The site on this cold shock domain-containing protein from Actinomycetota poses a problem of mixed chemistry. Its beta strands present charged, polar and aliphatic side chains close together, so a binder has to cover nonpolar surface while compensating any polar groups it takes out of water. The binder here is a nanobody. Every structure and binding outcome described comes from computation rather than measurement.

Target sequence: MAQTDFLTGRVTQFDRRIGLGEITDGEGRVWPFHCAMLTDGSRMIELGTAVQFRPQFHVIRDEAFEISSL

Starting nanobody: QVQLVESGGGLVQAGGSLRLSCVVSGSGFDKYISGWYRQAPGKQRELVAAINTEDVTVYVDSVKGRFTISKDNAKKTVYLQMNSLKPEDTADYFCNLRKFLSFDNQVWGQGTQVTVSS

Predicted starting complex, target first:
Amino acid sequence: MAQTDFLTGRVTQFDRRIGLGEITDGEGRVWPFHCAMLTDGSRMIELGTAVQFRPQFHVIRDEAFEISSL
Amino acid sequence: QVQLVESGGGLVQAGGSLRLSCVVSGSGFDKYISGWYRQAPGKQRELVAAINTEDVTVYVDSVKGRFTISKDNAKKTVYLQMNSLKPEDTADYFCNLRKFLSFDNQVWGQGTQVTVSS
Repeated sequence: MAQTDFLTGRVTQFDRRIGLGEITDGEGRVWPFHCAMLTDGSRMIELGTAVQFRPQFHVIRDEAFEISSL
Repeated sequence: QVQLVESGGGLVQAGGSLRLSCVVSGSGFDKYISGWYRQAPGKQRELVAAINTEDVTVYVDSVKGRFTISKDNAKKTVYLQMNSLKPEDTADYFCNLRKFLSFDNQVWGQGTQVTVSS
């Protein structure tokens, strides 16, 4: 049940210097993420990339985890 | 200090089109993520479309293929072209500016009403 809570969205921001970004989903919600959460291990992602991800609470807010290109 | 003024709303028949404009005063227009949000009576404000500093666009599913966000840096203006309008698009439409990962310091306009009659 919980492991099937993937959402989809598009990478709308990514700052290479600090490894942080934003994903915007189809309902307009914005999900911060750290580049370490990219499942391919690359730590780099292009703006506009369609992704799936798992929302999880992290420290102070919900963020995107387990991020894979679609 | 940045201020936003929306225009272009009005009454339109279903299937029609409207173009919203948001004129931005102040410095730094090119450094903002620009967006259009809407709020229908009794509902929460929701994102419609956004465009970032590198011209990457995003649309909510309900408007994809019908709405287009764009901007003109020289005129400091954000546009929303709204085609194939439906009654469910009826709402107040708000222009929004924010910076990356900055959700507490957003700038909002006063809104422009769009009413789509069947």

Numbering is sequential along each chain and follows no antibody scheme. In the starting model, the binder's CDR3 loop lies over the region around target Glu22, while CDR2 sits near target Thr12. Each round applies mutations to the baseline, the best design so far, and is judged against it.

## Round 1: Positions 33 and 100

For Ile33Leu + Phe100Asp, the prediction is that binding is sharply down. In the baseline, binder Ile33 in CDR1 rests against target Gln13, and binder Phe100 covers target Gln13, Asp15, Leu20, Gly21 and Glu22. The variant has no reliable bound model. Aspartate would put a negative charge near two target carboxylates, a plausible penalty, but its effect cannot be separated from that of Ile33Leu.

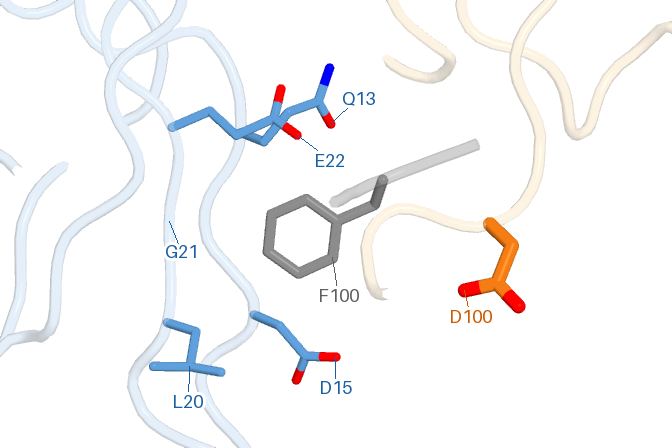
Phe100Asp is laid onto the earlier pose beside target Gln13, Asp15 and Glu22, with the old side chain gray, the new one orange and target residues blue. Only one of the repeated predictions is pictured each time, with dashes for its possible hydrogen bonds; some don't hold up in repeat predictions, and the text doesn't count them.

## Round 2: Positions 52 and 98

Asn52Gln + Arg98Trp, applied to the baseline, yields a looser predicted binder. Binder Asn52 hydrogen-bonds to the backbone of target Thr12 and touches target Gln13, while binder Arg98 forms a salt bridge with target Glu22. The variant cannot be placed with confidence. Glutamine may carry its amide too far, and tryptophan has no charge to pair with glutamate, so either could be responsible.

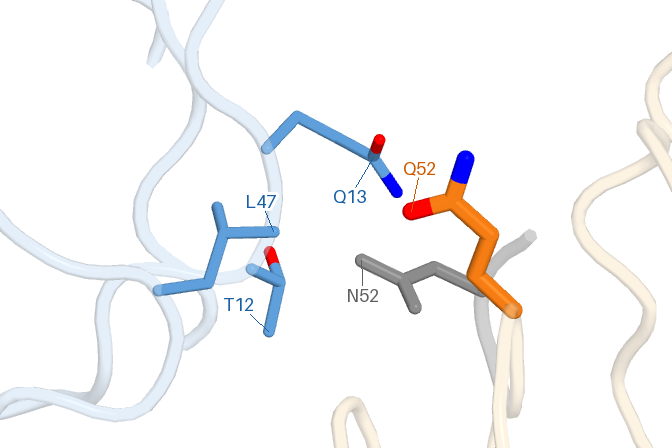
Asn52Gln is laid onto the earlier pose near target Thr12, Gln13 and Leu47.

## Round 3: Position 58

With Val58Asn, the binder's modelled hold on the target is essentially unchanged. Asparagine lies against target Thr12 and Thr24, just as valine does. Threonine offers both a methyl and a hydroxyl group, which may explain why either small neighbor is acceptable. The baseline keeps valine.

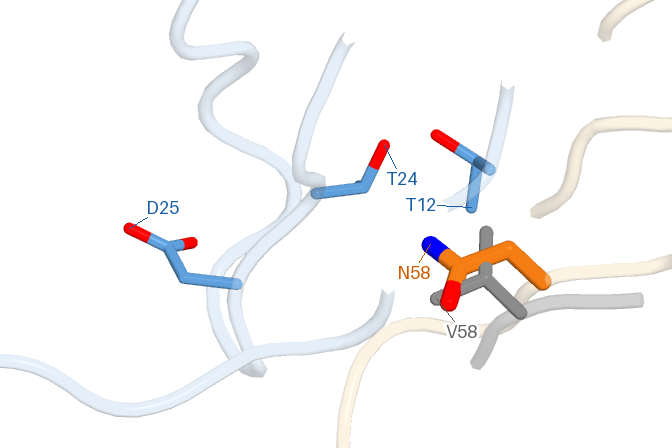
Val58Asn is shown with target Thr12, Thr24 and Asp25.

## Round 4: Positions 100 and 101

The computed call for Phe100Tyr + Leu101Phe is that binding is far down. Binder Leu101 fits against target Leu20, Glu22 and Pro32 and has a backbone hydrogen bond to that glutamate. No dependable pose emerges for the variant. Enlarging two adjacent side chains may crowd this part of CDR3 off the strands.

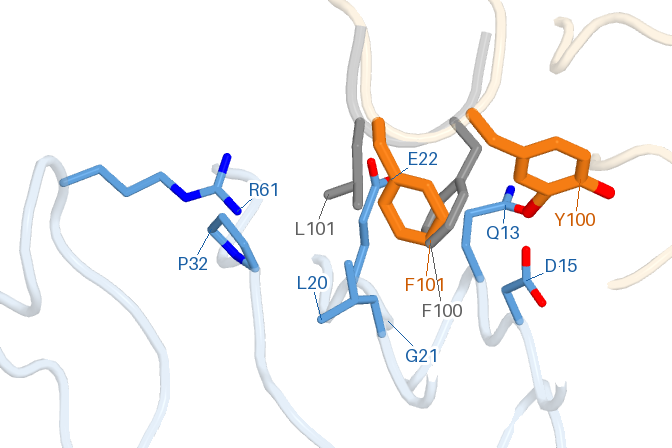
Phe100Tyr + Leu101Phe is shown with target Gln13, Leu20, Glu22 and Pro32.

## Round 5: Positions 100 and 101

Introducing Phe100Leu + Leu101Met yields a binder expected to be much looser. Both side chains remain hydrophobic, yet the baseline's packing around target Leu20 and Glu22 gives way to an uncertain pose. Hydrophobicity alone appears insufficient, although this pair does not reveal which change of shape matters.

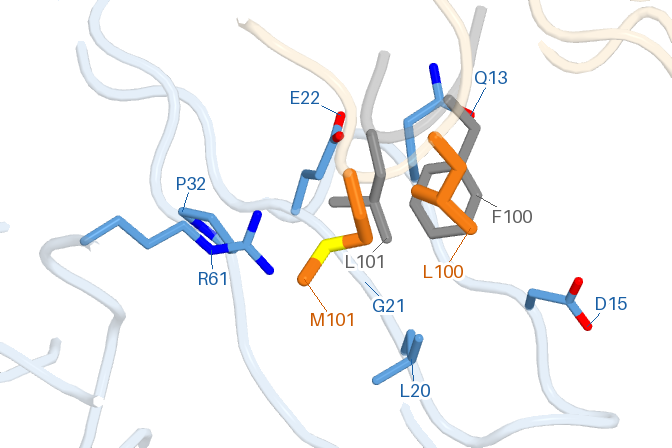
Phe100Leu + Leu101Met appears beside target Gln13, Leu20, Glu22 and Pro32.

## Round 6: Positions 100 and 101

With Phe100Tyr + Leu101Lys, the predicted hold loosens greatly. Lysine might seem a partner for target Glu22, but no trustworthy complex supports that pairing. It would also bring a charge to the nonpolar side chains of target Leu20 and Pro32. The tyrosine, shared with round 4, could equally contribute.

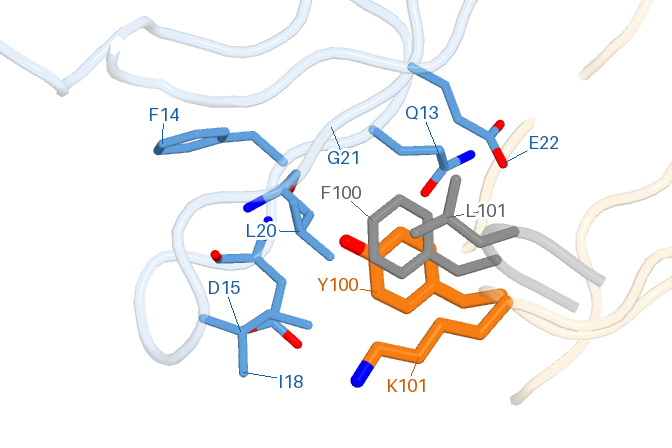
Phe100Tyr + Leu101Lys is laid onto the earlier pose near target Asp15, Leu20 and Glu22.

## Round 7: Positions 52 and 103

For Asn52Leu + Phe103Tyr, computed binding is steeply down. Leucine cannot reproduce asparagine's hydrogen bond to the backbone of target Thr12, and tyrosine adds a hydroxyl to a ring that lies on nonpolar target Val30 and Pro32. Either could be costly, and the variant's placement is too uncertain to distinguish them.

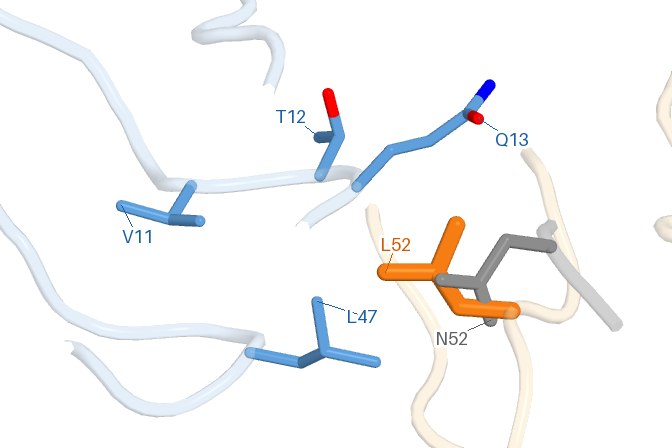
Asn52Leu is shown with target Val11, Thr12, Gln13 and Leu47.

## Round 8: Position 98

Arg98Lys, applied alone, yields a far looser binder in the prediction. The positive charge survives, but a well-defined complex does not. Arginine's flat guanidinium group reaches farther than lysine's amine and can engage both oxygens of a carboxylate. The salt bridge to target Glu22 therefore probably depends on geometry as well as charge.

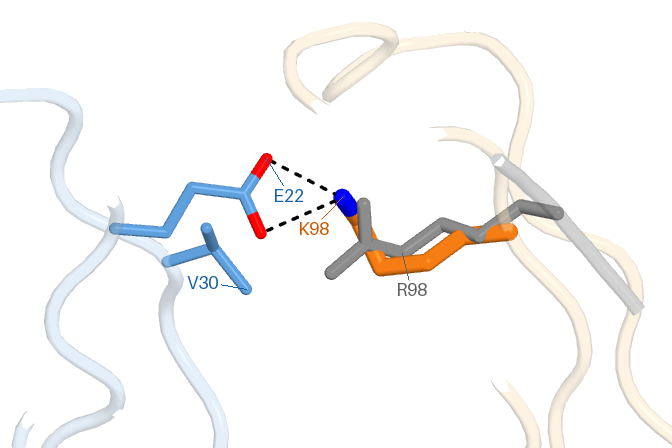
Arg98Lys appears beside target Glu22 and Val30.

## Round 9: Position 52

With Asn52Asp, the modelled hold loosens. Aspartate keeps nearly the same shape but exchanges a hydrogen-bond donor for a negative charge. The variant has no reliable pose to inspect, though the result fits the idea that binder Asn52 donates to a backbone carbonyl at target Thr12.

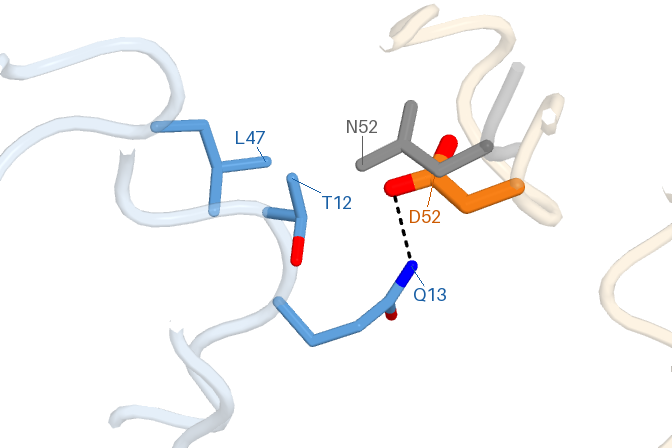
Asn52Asp is shown with target Thr12, Gln13 and Leu47.

## Round 10: Positions 31 and 56

The call for Lys31Ser + Val56Leu is that predicted binding is up. Binder position 31 makes no consistent target contact before or after. At position 56, valine touches target Leu47, whereas the longer leucine reaches target Thr12 and Gly48. That reach is a plausible source of the gain, although this round does not isolate it. Both mutations enter the baseline.

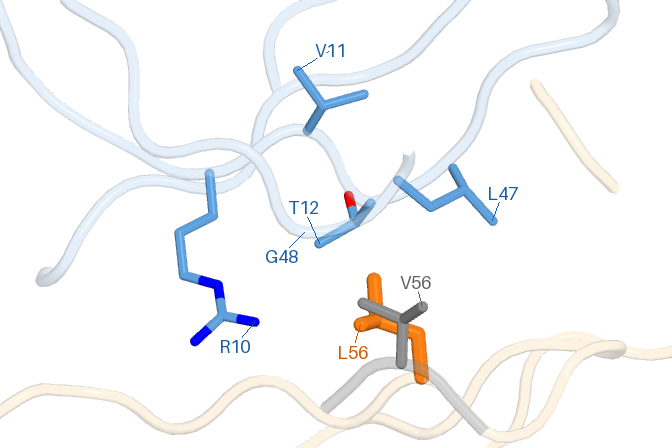
Val56Leu is shown with target Thr12, Leu47 and Gly48.

## Round 11: Positions 33 and 100

Ile33His + Phe100Ala, applied to the new baseline, yields a much looser predicted binder. Both original side chains touch target Gln13. Alanine removes the ring that spans from there to target Glu22, and histidine replaces an aliphatic contact with a polar ring. Lost packing is a reasonable guess, but the variant cannot be reliably positioned.

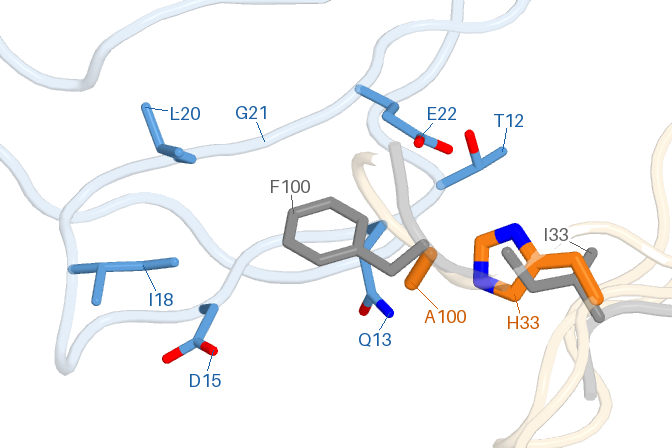
Ile33His + Phe100Ala appears with target Gln13, Asp15, Leu20 and Glu22.

## Round 12: Position 33

With Ile33Lys, the computed hold loosens severely. Isoleucine offers target Gln13 a compact, branched surface, whereas lysine is flexible and costly to remove from water. No convincing complex remains. This single mutation suggests that binder position 33 matters more than its modest contact implies, through packing or perhaps by supporting nearby loops.

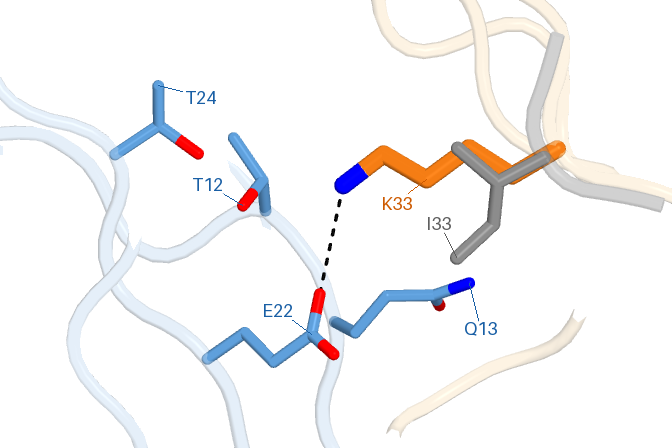
Ile33Lys is shown with target Thr12, Gln13, Glu22 and Thr24.

## Round 13: Position 100

For Phe100Leu, the prediction is that binding is up. Leucine retains target Gln13, Gly21 and Glu22 while giving up target Asp15 and Leu20, and elsewhere binder Val60 loses touch with target Gly26. These reduced contacts do not explain the gain, though leucine may fit with less strain. The mutation joins the baseline. It also casts suspicion on Leu101Met in round 5, with the caution that the baseline differs.

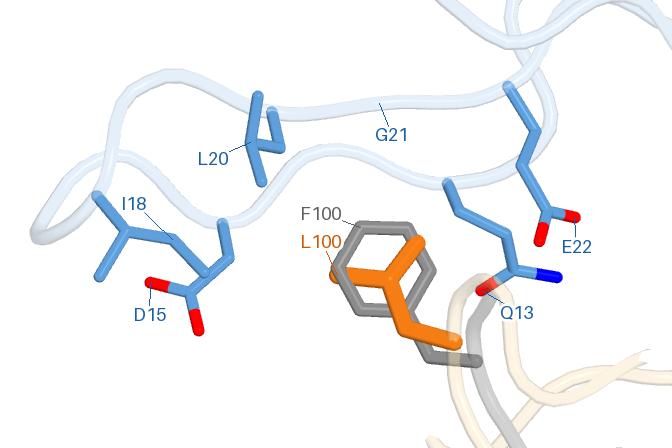
Phe100Leu appears with target Gln13, Asp15, Leu20, Gly21 and Glu22.

## Round 14: Positions 52 and 101

Introducing Asn52Trp + Leu101Glu yields a binder modelled as far looser. Tryptophan puts a bulky ring where a small amide bonds to the backbone of target Thr12. Glutamate puts a negative charge where leucine meets target Leu20, Glu22 and Pro32. With the pose unresolved, crowding and repulsion both remain possible causes.

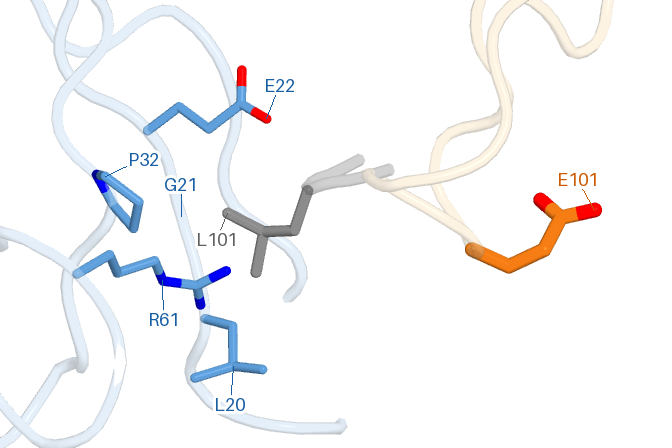
Leu101Glu is laid onto the earlier pose near target Leu20, Glu22 and Pro32.

## Round 15: Positions 58 and 102

With Val58Asn + Ser102Asp, the predicted hold tightens. Binder Asn58 preserves the packing against target Thr12 and Thr24 and adds a hydrogen bond to target Arg10, which valine's side chain cannot make. Binder position 102 has no persistent target contact in either form. Since Val58Asn alone is neutral in round 3, the gain could reflect the new bond in an altered background, an indirect effect of Asp102, or both. The pair is carried forward.

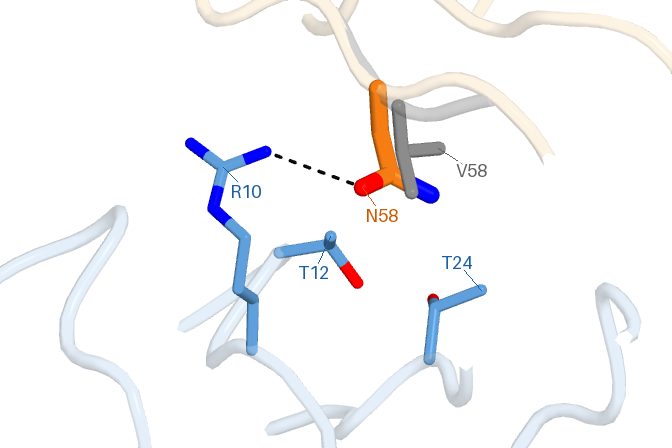
Val58Asn is shown with target Arg10, Thr12 and Thr24.

## Round 16: Position 56

The computed call for Leu56Val is that binding is down. In this baseline, binder Leu56 touches target Thr12, Leu47 and Gly48, of which valine keeps only Leu47. Binder Thr57 and Asn58 also lose their hydrogen bonds to target Arg10. This reversal isolates the value of leucine and suggests that it helps position the adjoining stretch of CDR2. Leucine stays.

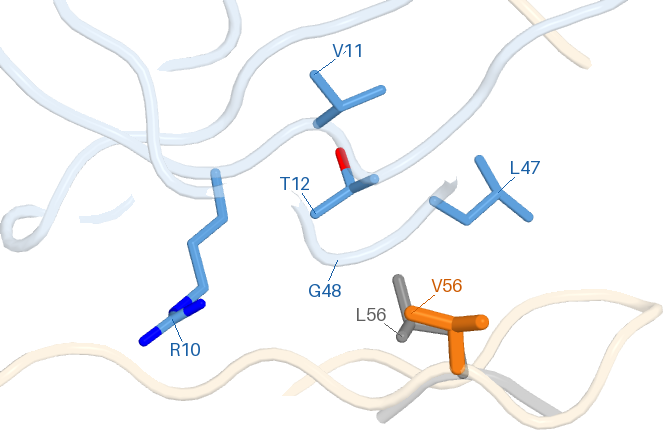
Leu56Val appears with target Arg10, Thr12, Leu47 and Gly48.

## Round 17: Position 100

Leu100Thr, applied to the baseline, yields a looser predicted binder. Threonine still meets target Gln13 and Glu22 but no longer reaches target Gly21. Glycine leaves the strand's backbone open to a partner's side chain, and the shorter, more polar threonine probably covers it less well.

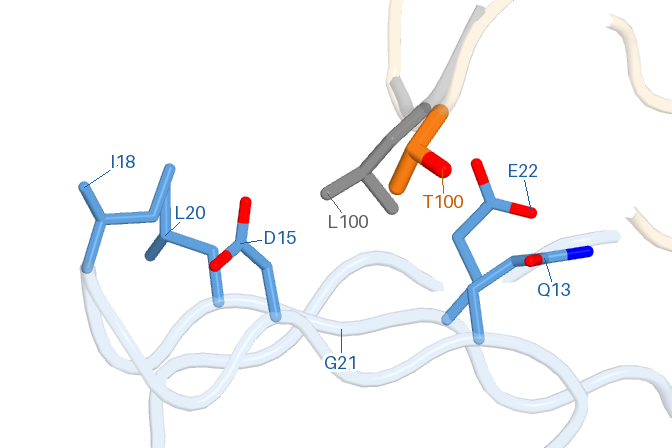
Leu100Thr is shown with target Gln13, Gly21 and Glu22.

## Round 18: Position 101

With Leu101Phe, the modelled hold loosens greatly. The ring keeps the contacts with target Leu20 and Glu22, and the backbone hydrogen bond survives, but target Pro32 is exchanged for target Asp15 and Gly21. Binder Leu100 loses target Gly21, and binder Glu54 loses target Leu47. The larger side chain seems to intrude on its neighbor's space and disturb the wider fit, so the baseline keeps leucine.

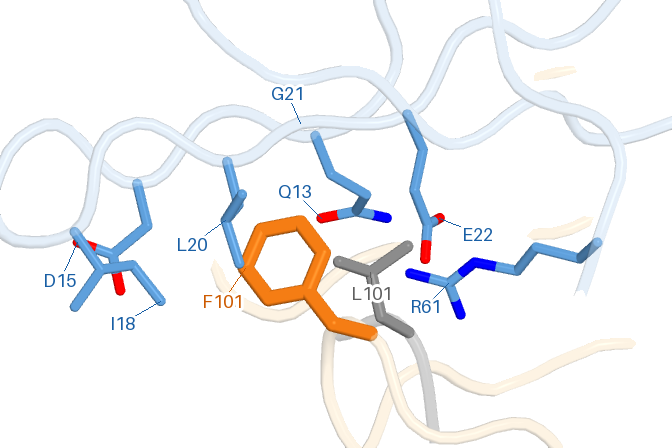
Leu101Phe appears with target Asp15, Leu20, Gly21 and Glu22.

## The resulting design

The best design overall is the baseline from round 15, carrying Lys31Ser + Val56Leu + Val58Asn + Phe100Leu + Ser102Asp. It is predicted to bind far better than the starting nanobody, and its interface is modelled with moderate confidence.

Final sequence: QVQLVESGGGLVQAGGSLRLSCVVSGSGFDSYISGWYRQAPGKQRELVAAINTEDLTNYVDSVKGRFTISKDNAKKTVYLQMNSLKPEDTADYFCNLRKLLDFDNQVWGQGTQVTVSS

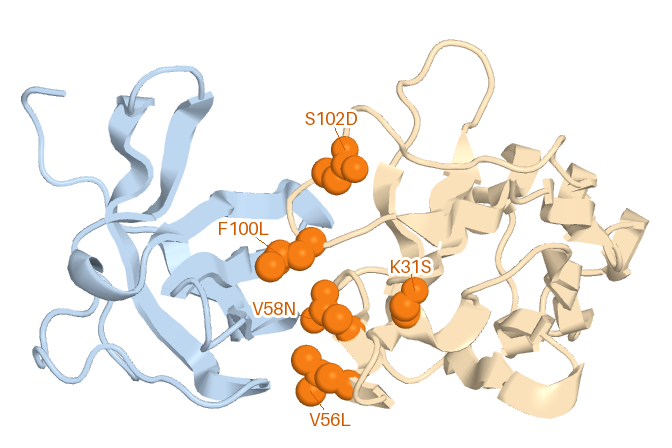
The whole final complex shows the target in pale blue and the binder in pale orange, with side chains that differ from the start as orange spheres.

## What this target asks of a binder

Around target Glu22, the predictions favor arginine at binder position 98 for the salt bridge, with medium-sized aliphatic side chains at 100 and 101. Leucine at 100 covers target Gly21 and fares better than either phenylalanine or threonine. Leucine at 101 spans target Leu20 and Pro32, and every variant replacing it fares much worse, although only phenylalanine is tested alone.

Around target Thr12 and Gln13, the predictions favor isoleucine at binder position 33, a small neutral amide at 52, and leucine's reach at 56. Asparagine at 58 can bond to target Arg10, but its benefit appears only alongside Asp102 in a later background. Binder Phe103 against target Val30, and the framework contacts with target Gly26, Glu27 and Gly28, complete the interface without being tested individually.

The changes to avoid, on these predictions, are lysine at binder position 33 or 98, aspartate at 52, shorter side chains at 56 or 100 than leucine, and an aromatic ring at 101. Acidic residues at 100 and 101, near the target's carboxylates, also look unfavorable, though that evidence comes from paired mutations. Matching the chemical class of a residue is often not enough here, since the models also favor a particular length, shape and hydrogen-bonding geometry.